Changing a minibinder against a MoaD family protein

The target is a MoaD family protein from a Candidatus Bathyarchaeota archaeon.

Target sequence: MSVRVRVLLHANFRETVGKREIIEEINSNSTLRDILDKLAQKYGRDFKQIVDPGTGAISLEFLVSINGRIMRDANVKLNNDDVLILSIPVGGG

Starting binder: SEESLERFLKEIFEVFYDIYYEAPNFDVEELRSIFRIFFEAYSLEEENFEKIWKKMLKKLLEAAKQ

Predicted structure:
């Protein structure tokens, strides 16, 4: 069984992917870490830097939100129709 | 600077708009935490935090009714 996750992309993530939104279908037992790893594999290393591979902690430089809730740990299960928002809040440029 | 404030407002409003439309049961305190993160990243003056936050939240709620 799979779940469908909508990924809303801001800042450099939008520029790298070339789209404002993408839809990812993943296994129903997949975590936020799993979808971020999938995105890193598809679109490049910018996505790989979000999560500490040893702890699963989300780097404080990034904004990662599921359904409006800020996530600090990528080892959380995803549900069907979850909305993932990715941005990097940096000033300047 | 005025340019930093304008970029901040544009960036944060776009993020908040997505949250509001896609997560209608959002927690205002969570939005405020996101606002703080962006506010600090743009090195804006702390004395202006509450004023800008309240204006942004009001503007977001008004725009979302459209």
């Amino acid at each position: 069984m799979s779940v469908r996750v909508r990924v809303l992309l801001h800042a450099n993530f939008r520029e790298t992917v070339g789209k404002r939104e993408i839809i990812e279908e993943i296994n129903s037992n997949s975590t936020l870490r799993d979808i971020l790893d999938k995105l890193a594999q598809k679109y490049g290393r910018d996505f790989k830097q979000i999560v500490d591979p040893g702890t699963g902690a989300i780097s404080l430089e990034f904004l990662v939100s599921i359904n409006g809730r800020i996530m600090r740990d990528a080892n959380v299960k995803l549900n069907n129709d979850d909305v993932l928002i990715l941005s990097i809040p940096v000033g300047g440029g | 600077s005025e340019e930093s404030l304008e970029r901040f407002l544009k960036e944060i409003f776009e993020v908040f708009y997505d949250i509001y439309y896609e997560a209608p049961n959002f927690d205002v305190e969570e939005l405020r935490s996101i606002f703080r993160i962006f506010f600090e990243a743009y090195s804006l003056e702390e004395e202006n935090f509450e004023k800008i936050w309240k204006k942004m939240l009001k503007k977001l709620l008004e725009a979302a009714k459209q």

Every structure here, and every gain, loss or tie in binding, is a computational estimate rather than a measurement.

The first variant makes two replacements in the binder, K10->E and E30->D. K10 has no lasting target contact, while E30 rests against the target's R69 and I70 and hydrogen-bonds to the I70 backbone. The variant is predicted to match the starting binder, which remains the working design. The shorter D30 lies against target G68 and R69, so that hydrogen bond seems dispensable.

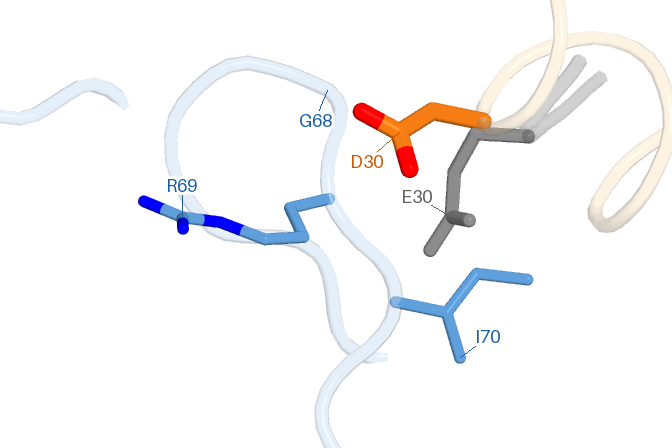
E30->D beside target G68, R69 and I70, with the old side chain gray, the new one orange and target residues blue. Each close-up shows one of several predicted models, with close polar atoms joined by dashes; the description keeps to bonds found in a majority of the models.

Next come D18->Q, E30->F and Y42->Q. D18 touches the target's L8, hydrogen-bonds to its H10 and forms a salt bridge with its R20; Y42 lies along target V90 and G91, bonding to the V90 backbone. If you make these replacements, predicted binding goes down. No reliable pose emerges, so lost charge, lost aromatic packing and added bulk are all possible causes.

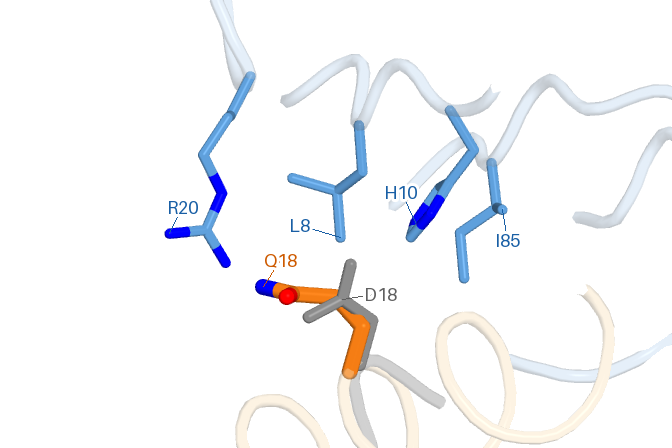
D18->Q with target L8, H10, R20 and I85.

E14->D shortens a side chain that pairs with target R14, and Y42->E removes the ring beside target V90. The binder ends up binding about as well as before in the model, and neither replacement is kept. The pose shifts: the salt bridge and the packing on target P89 disappear, while E42 bonds to the target's G91 backbone and binder V15 reaches target L63, perhaps compensating.

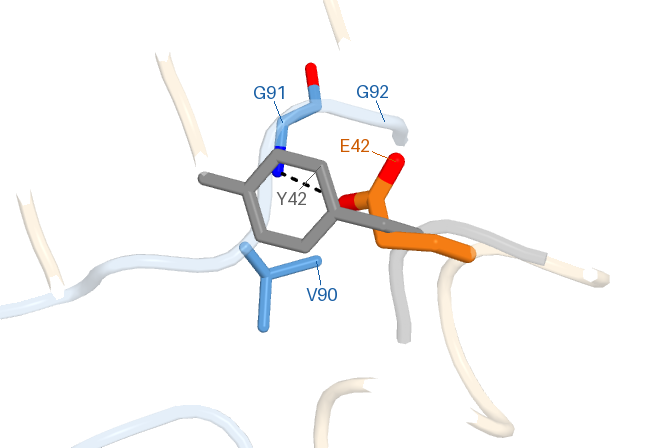
Y42->E near target V90, G91 and G92, with the old binder superimposed on the new pose.

E30->I is paired with F38->L, at a ring that sits against the target's L63 and P89. Predicted binding comes out weaker than for the working design, and the binder cannot be placed with confidence. Leucine may fill that hydrophobic patch less well, though position 30 could also be responsible.

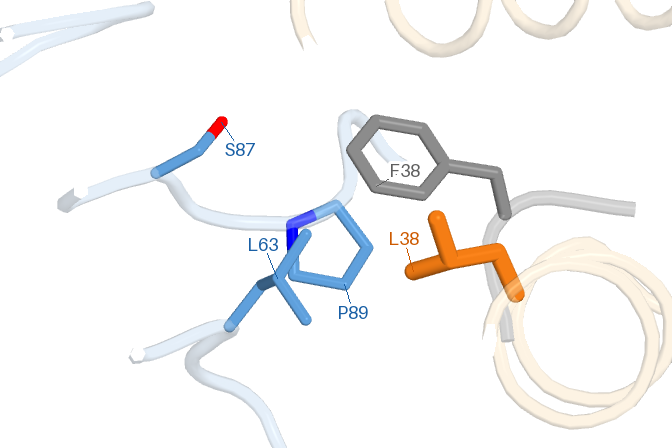
F38->L with target L63, S87 and P89.

Another variant combines E11->L, D18->N and E22->V. E11 only grazes target A11, whereas D18 and E22 form salt bridges with target R20 and R6, and E22 also touches target V83. This binder is predicted to underperform the working design. There is no trustworthy pose to inspect, but removing the acids that face those arginines is a plausible cost.

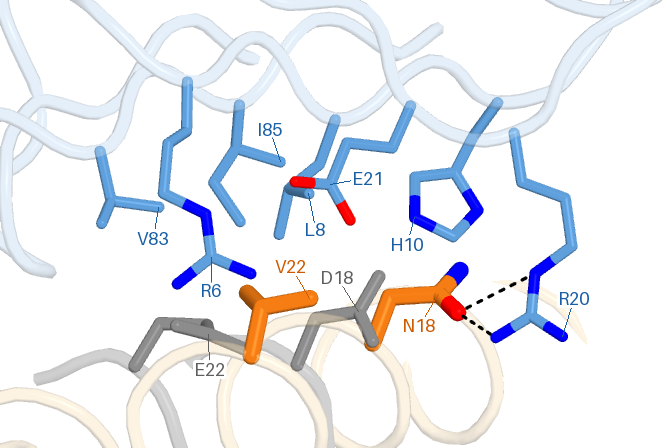
D18->N and E22->V with target R6, L8, H10, R20 and V83.

A23->V enlarges a residue in the loop after the binder's first helix, where alanine touches target N67. If you make this replacement, predicted binding goes up sharply, and the variant becomes the working design. Valine keeps N67 and reaches target V83, while binder E22 settles against target R6. The extra methyl groups probably fill space beside hydrophobic V83 that alanine leaves empty.

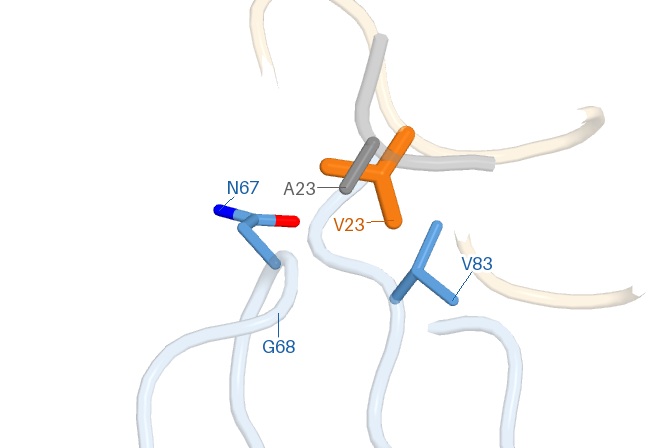
A23->V with target N67, G68 and V83.

F38->M puts a flexible chain in place of the ring against target L63 and P89. The binder ends up with worse predicted binding. Methionine keeps P89 but loses L63, and binder I37 comes away from P89. New contacts from binder V15 and Y42 apparently cannot make up for a broad, rigid ring.

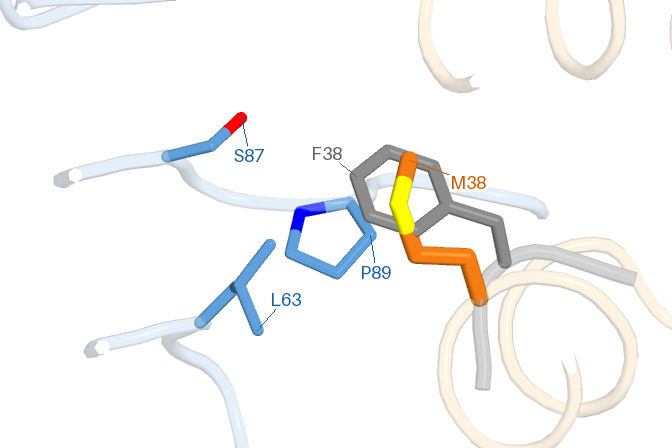
F38->M with target L63, S87 and P89.

I19->V trims a residue touching target G68 and I85, and E22->H replaces the acid lying against target R6, L8 and V83. Computed binding comes out stronger, so both join the working design. V19 keeps only G68. H22 trades the R6 salt bridge for a hydrogen bond and keeps the packing. A flat, polar ring may suit this partly hydrophobic strand surface, but either replacement could supply the gain.

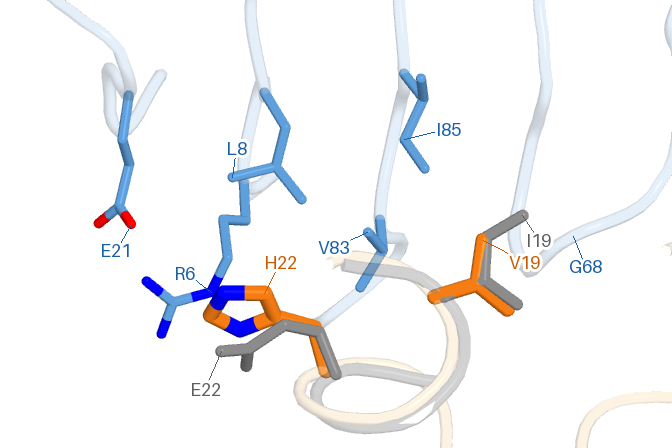
E22->H and I19->V with target R6, L8, G68, V83 and I85.

V15->Y, H22->V and I34->M alter residues that touch, respectively, the target's H10, its R6, L8 and V83, and its L63 and I70. This binder is predicted to underperform the working design by a wide margin, and its position on the target is uncertain. Tyrosine may crowd the interface, and valine's side chain cannot hydrogen-bond to R6, but the effects cannot be separated.

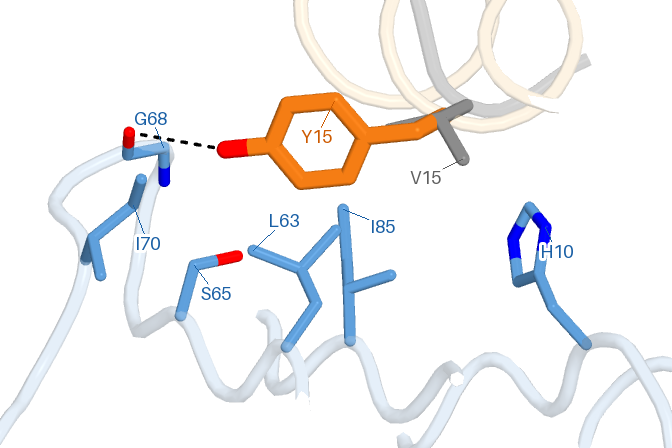
V15->Y with target H10, L63, I70 and I85.

E11->A changes a residue with no persistent target contact in the working design. If you make it, predicted binding stays put, and it is not carried forward. Alanine makes no lasting contact either, suggesting that this side chain contributes little.

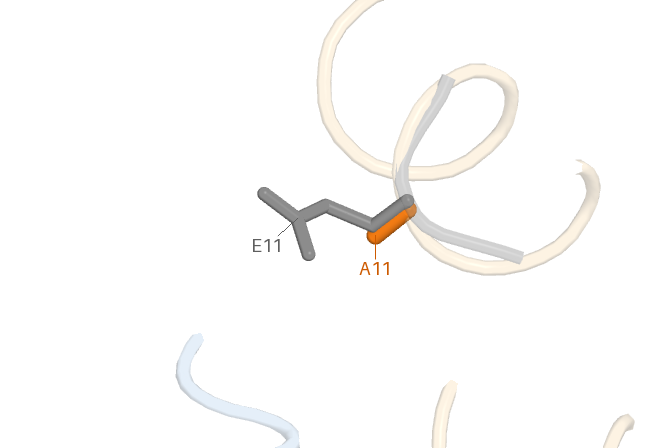
E11->A, with no target residue near enough to draw.

S4->E, E30->M and I37->W come together. S4 hydrogen-bonds to the target's G93 backbone, E30 now touches only target R69, and I37 sits against target I70 and P89. The binder ends up binding worse in the model. W37 spreads across target E61, F62, L63, I70 and P89, and M30 meets target N67 and G68. However, the G93 bond goes, as do binder I34's contact with L63 and binder A41's backbone bond to target G91. The bulky ring may gain surface at its neighbors' expense.

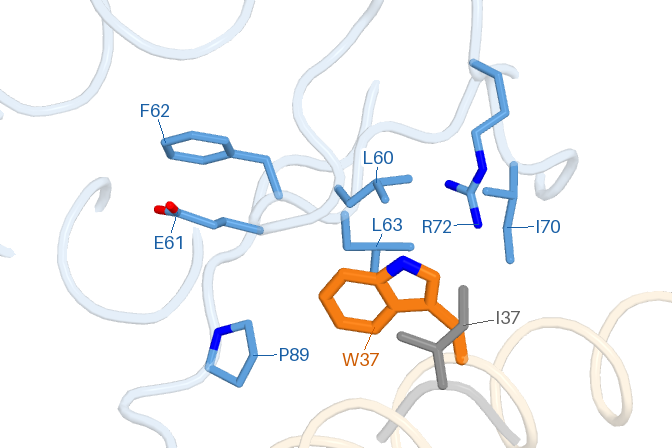
I37->W with target E61, F62, L63, I70 and P89.

E14->H replaces the partner of target R14, and S33->M lengthens a residue that just brushes target I70. Predicted binding comes out weaker. H14 merely skims target H10, and M33 gains no real packing. The lost salt bridge is a likely contributor, although the earlier D14 variant tolerated that loss in a shifted pose.

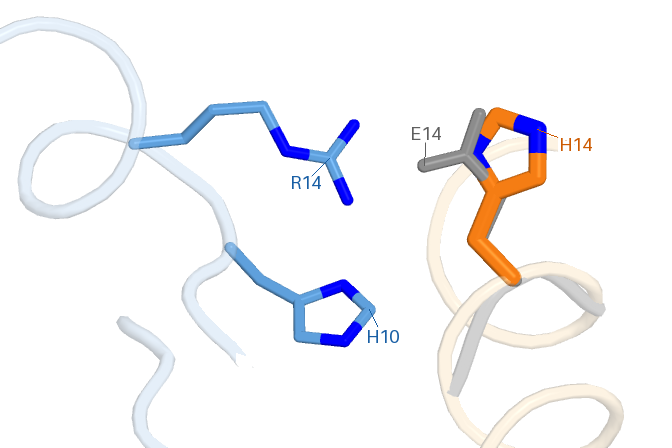
E14->H with target H10 and R14.

K10->R, E30->G and I37->V change a residue without lasting target contact, one against target R69, and one against target I70 and P89. This binder is predicted to outbind the working design and takes its place. R10 stays free, G30 grazes target G68, and V37 keeps P89. Binder E14, V15 and I34 gain contacts with target H10, I85 and G68, respectively. Smaller side chains may let the helices seat more snugly, though no replacement can be singled out.

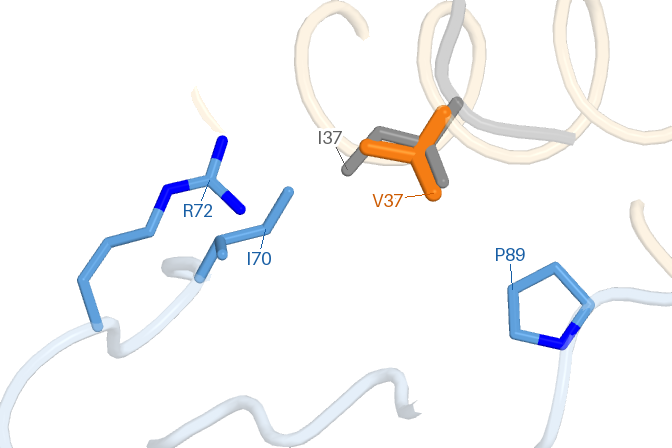
I37->V with target I70, R72 and P89.

V28->E, W53->F and K55->E all fall at positions that make no regular target contact, the latter two in the binder's third helix. If you make them, predicted binding goes down. The new residues also stay clear of the target. Binder E29 gains a salt bridge with target R69, but the H22 and A41 hydrogen bonds vanish and V37 moves from target P89 to I70, hinting at an indirect effect through the binder's fold.

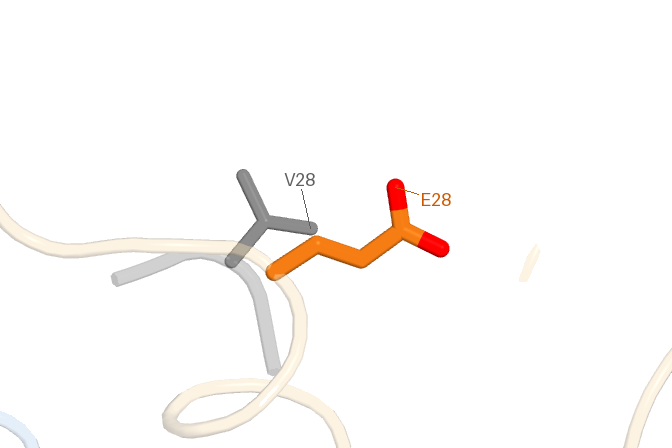
V28->E, with no target residue within drawing range.

E29->S, at a residue not engaged with the target, accompanies F38->M, at the ring against target L63 and P89. The binder ends up with far worse predicted binding. M38 now touches target L63 and I88 but loses P89, and H22 loses its bond to target R6. Together with the earlier single replacement, this suggests that methionine struggles to span L63 and P89.

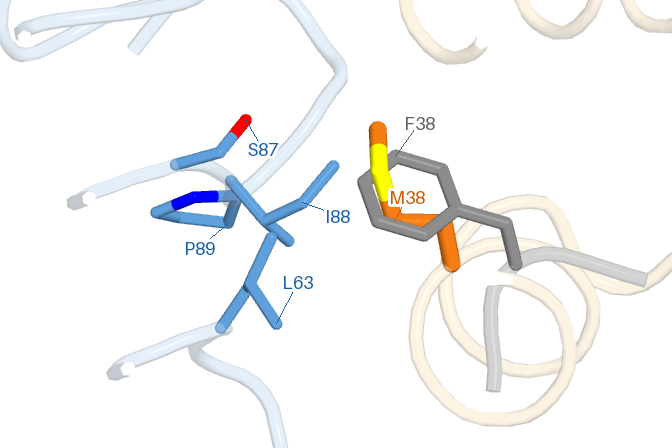
F38->M with target L63, I88 and P89.

S4->W replaces the serine bonded to target G93, and I34->Q replaces the isoleucine nestled against target L63, G68 and I70. Computed binding comes out much weaker. In a shifted pose, W4 lies against target V90 and G93, while Q34 bonds to the I70 backbone but leaves L63 and G68. A polar amide probably suits this hydrophobic patch poorly, though the tryptophan may share the blame.

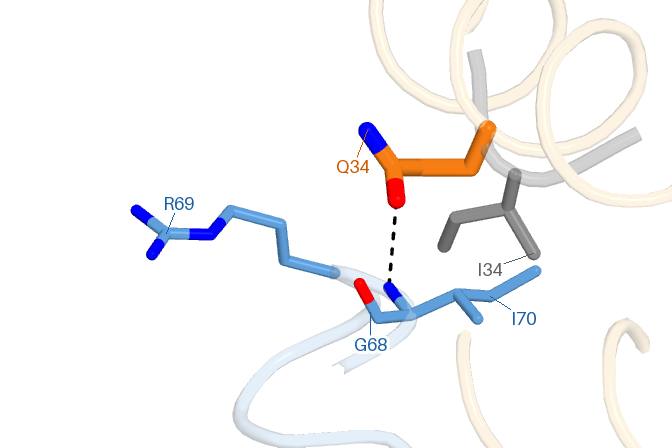
I34->Q near target G68, R69 and I70, with the old binder superimposed on the new pose.

E14->P, V19->T and Y42->F are tried together. E14 now touches target H10 and pairs with target R14 and R20, V19 rests on target G68, and Y42 bonds to the target's V90 backbone. This binder is predicted to fall far short of the working design. P14 and T19 make only glancing contact, and F42 keeps its packing but loses the hydrogen bond. Binder D18 picks up R20, yet proline removes E14's salt bridges and may also distort the helix.

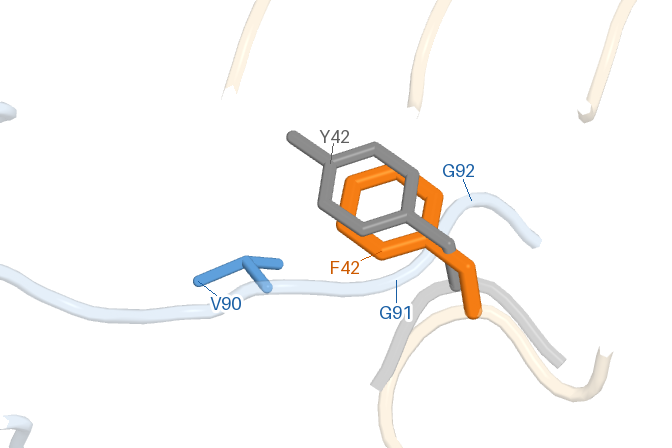
Y42->F with target V90, G91 and G92.

V28->E is tried alone, at a position with no lasting target contact. If you make it, predicted binding goes down. E28 does not engage the target either, and the only contact lost is between binder E14 and target H10. The contacts do not explain the decline.

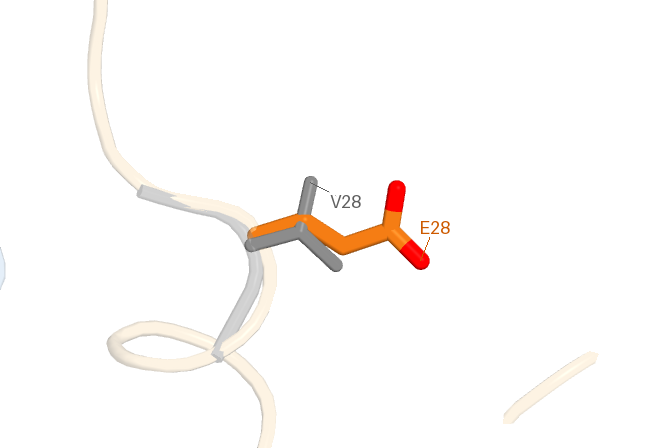
V28->E on its own, with no target residue close enough to show.

The best design overall carries K10->R, I19->V, E22->H, A23->V, E30->G and I37->V. It has a confidently modelled interface and is predicted to bind far better than the starting binder.

Final binder: SEESLERFLREIFEVFYDVYYHVPNFDVEGLRSIFRVFFEAYSLEEENFEKIWKKMLKKLLEAAKQ

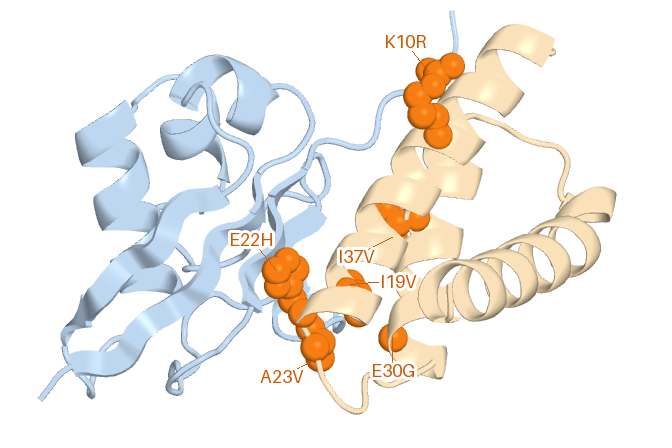
The final complex, with the target pale blue, the binder pale orange and the changed side chains as orange spheres.

For this target, the predictions favor hydrophobic side chains of well-matched size. The clearest cases are valine at binder position 23, against target N67 and V83, and phenylalanine at 38, spanning target L63 and P89. Evidence from combined replacements also supports isoleucine at 34, valines at 15, 19 and 37, and a small residue at 30.

Around that core, the favored design places acids at binder positions 14 and 18, near target H10, R14 and R20, and histidine at 22 against target R6. Binder S4, A41 and Y42 hydrogen-bond to the backbone of the target's glycine-rich tail, while binder D27 pairs with target R69.

The predictions argue against methionine at binder position 38 and glutamate at 28, even though 28 lies off the interface. Less certainly, they discourage bulky residues at 15, 30 and 37, a polar residue at 34, proline at 14, and giving up the acid at 18.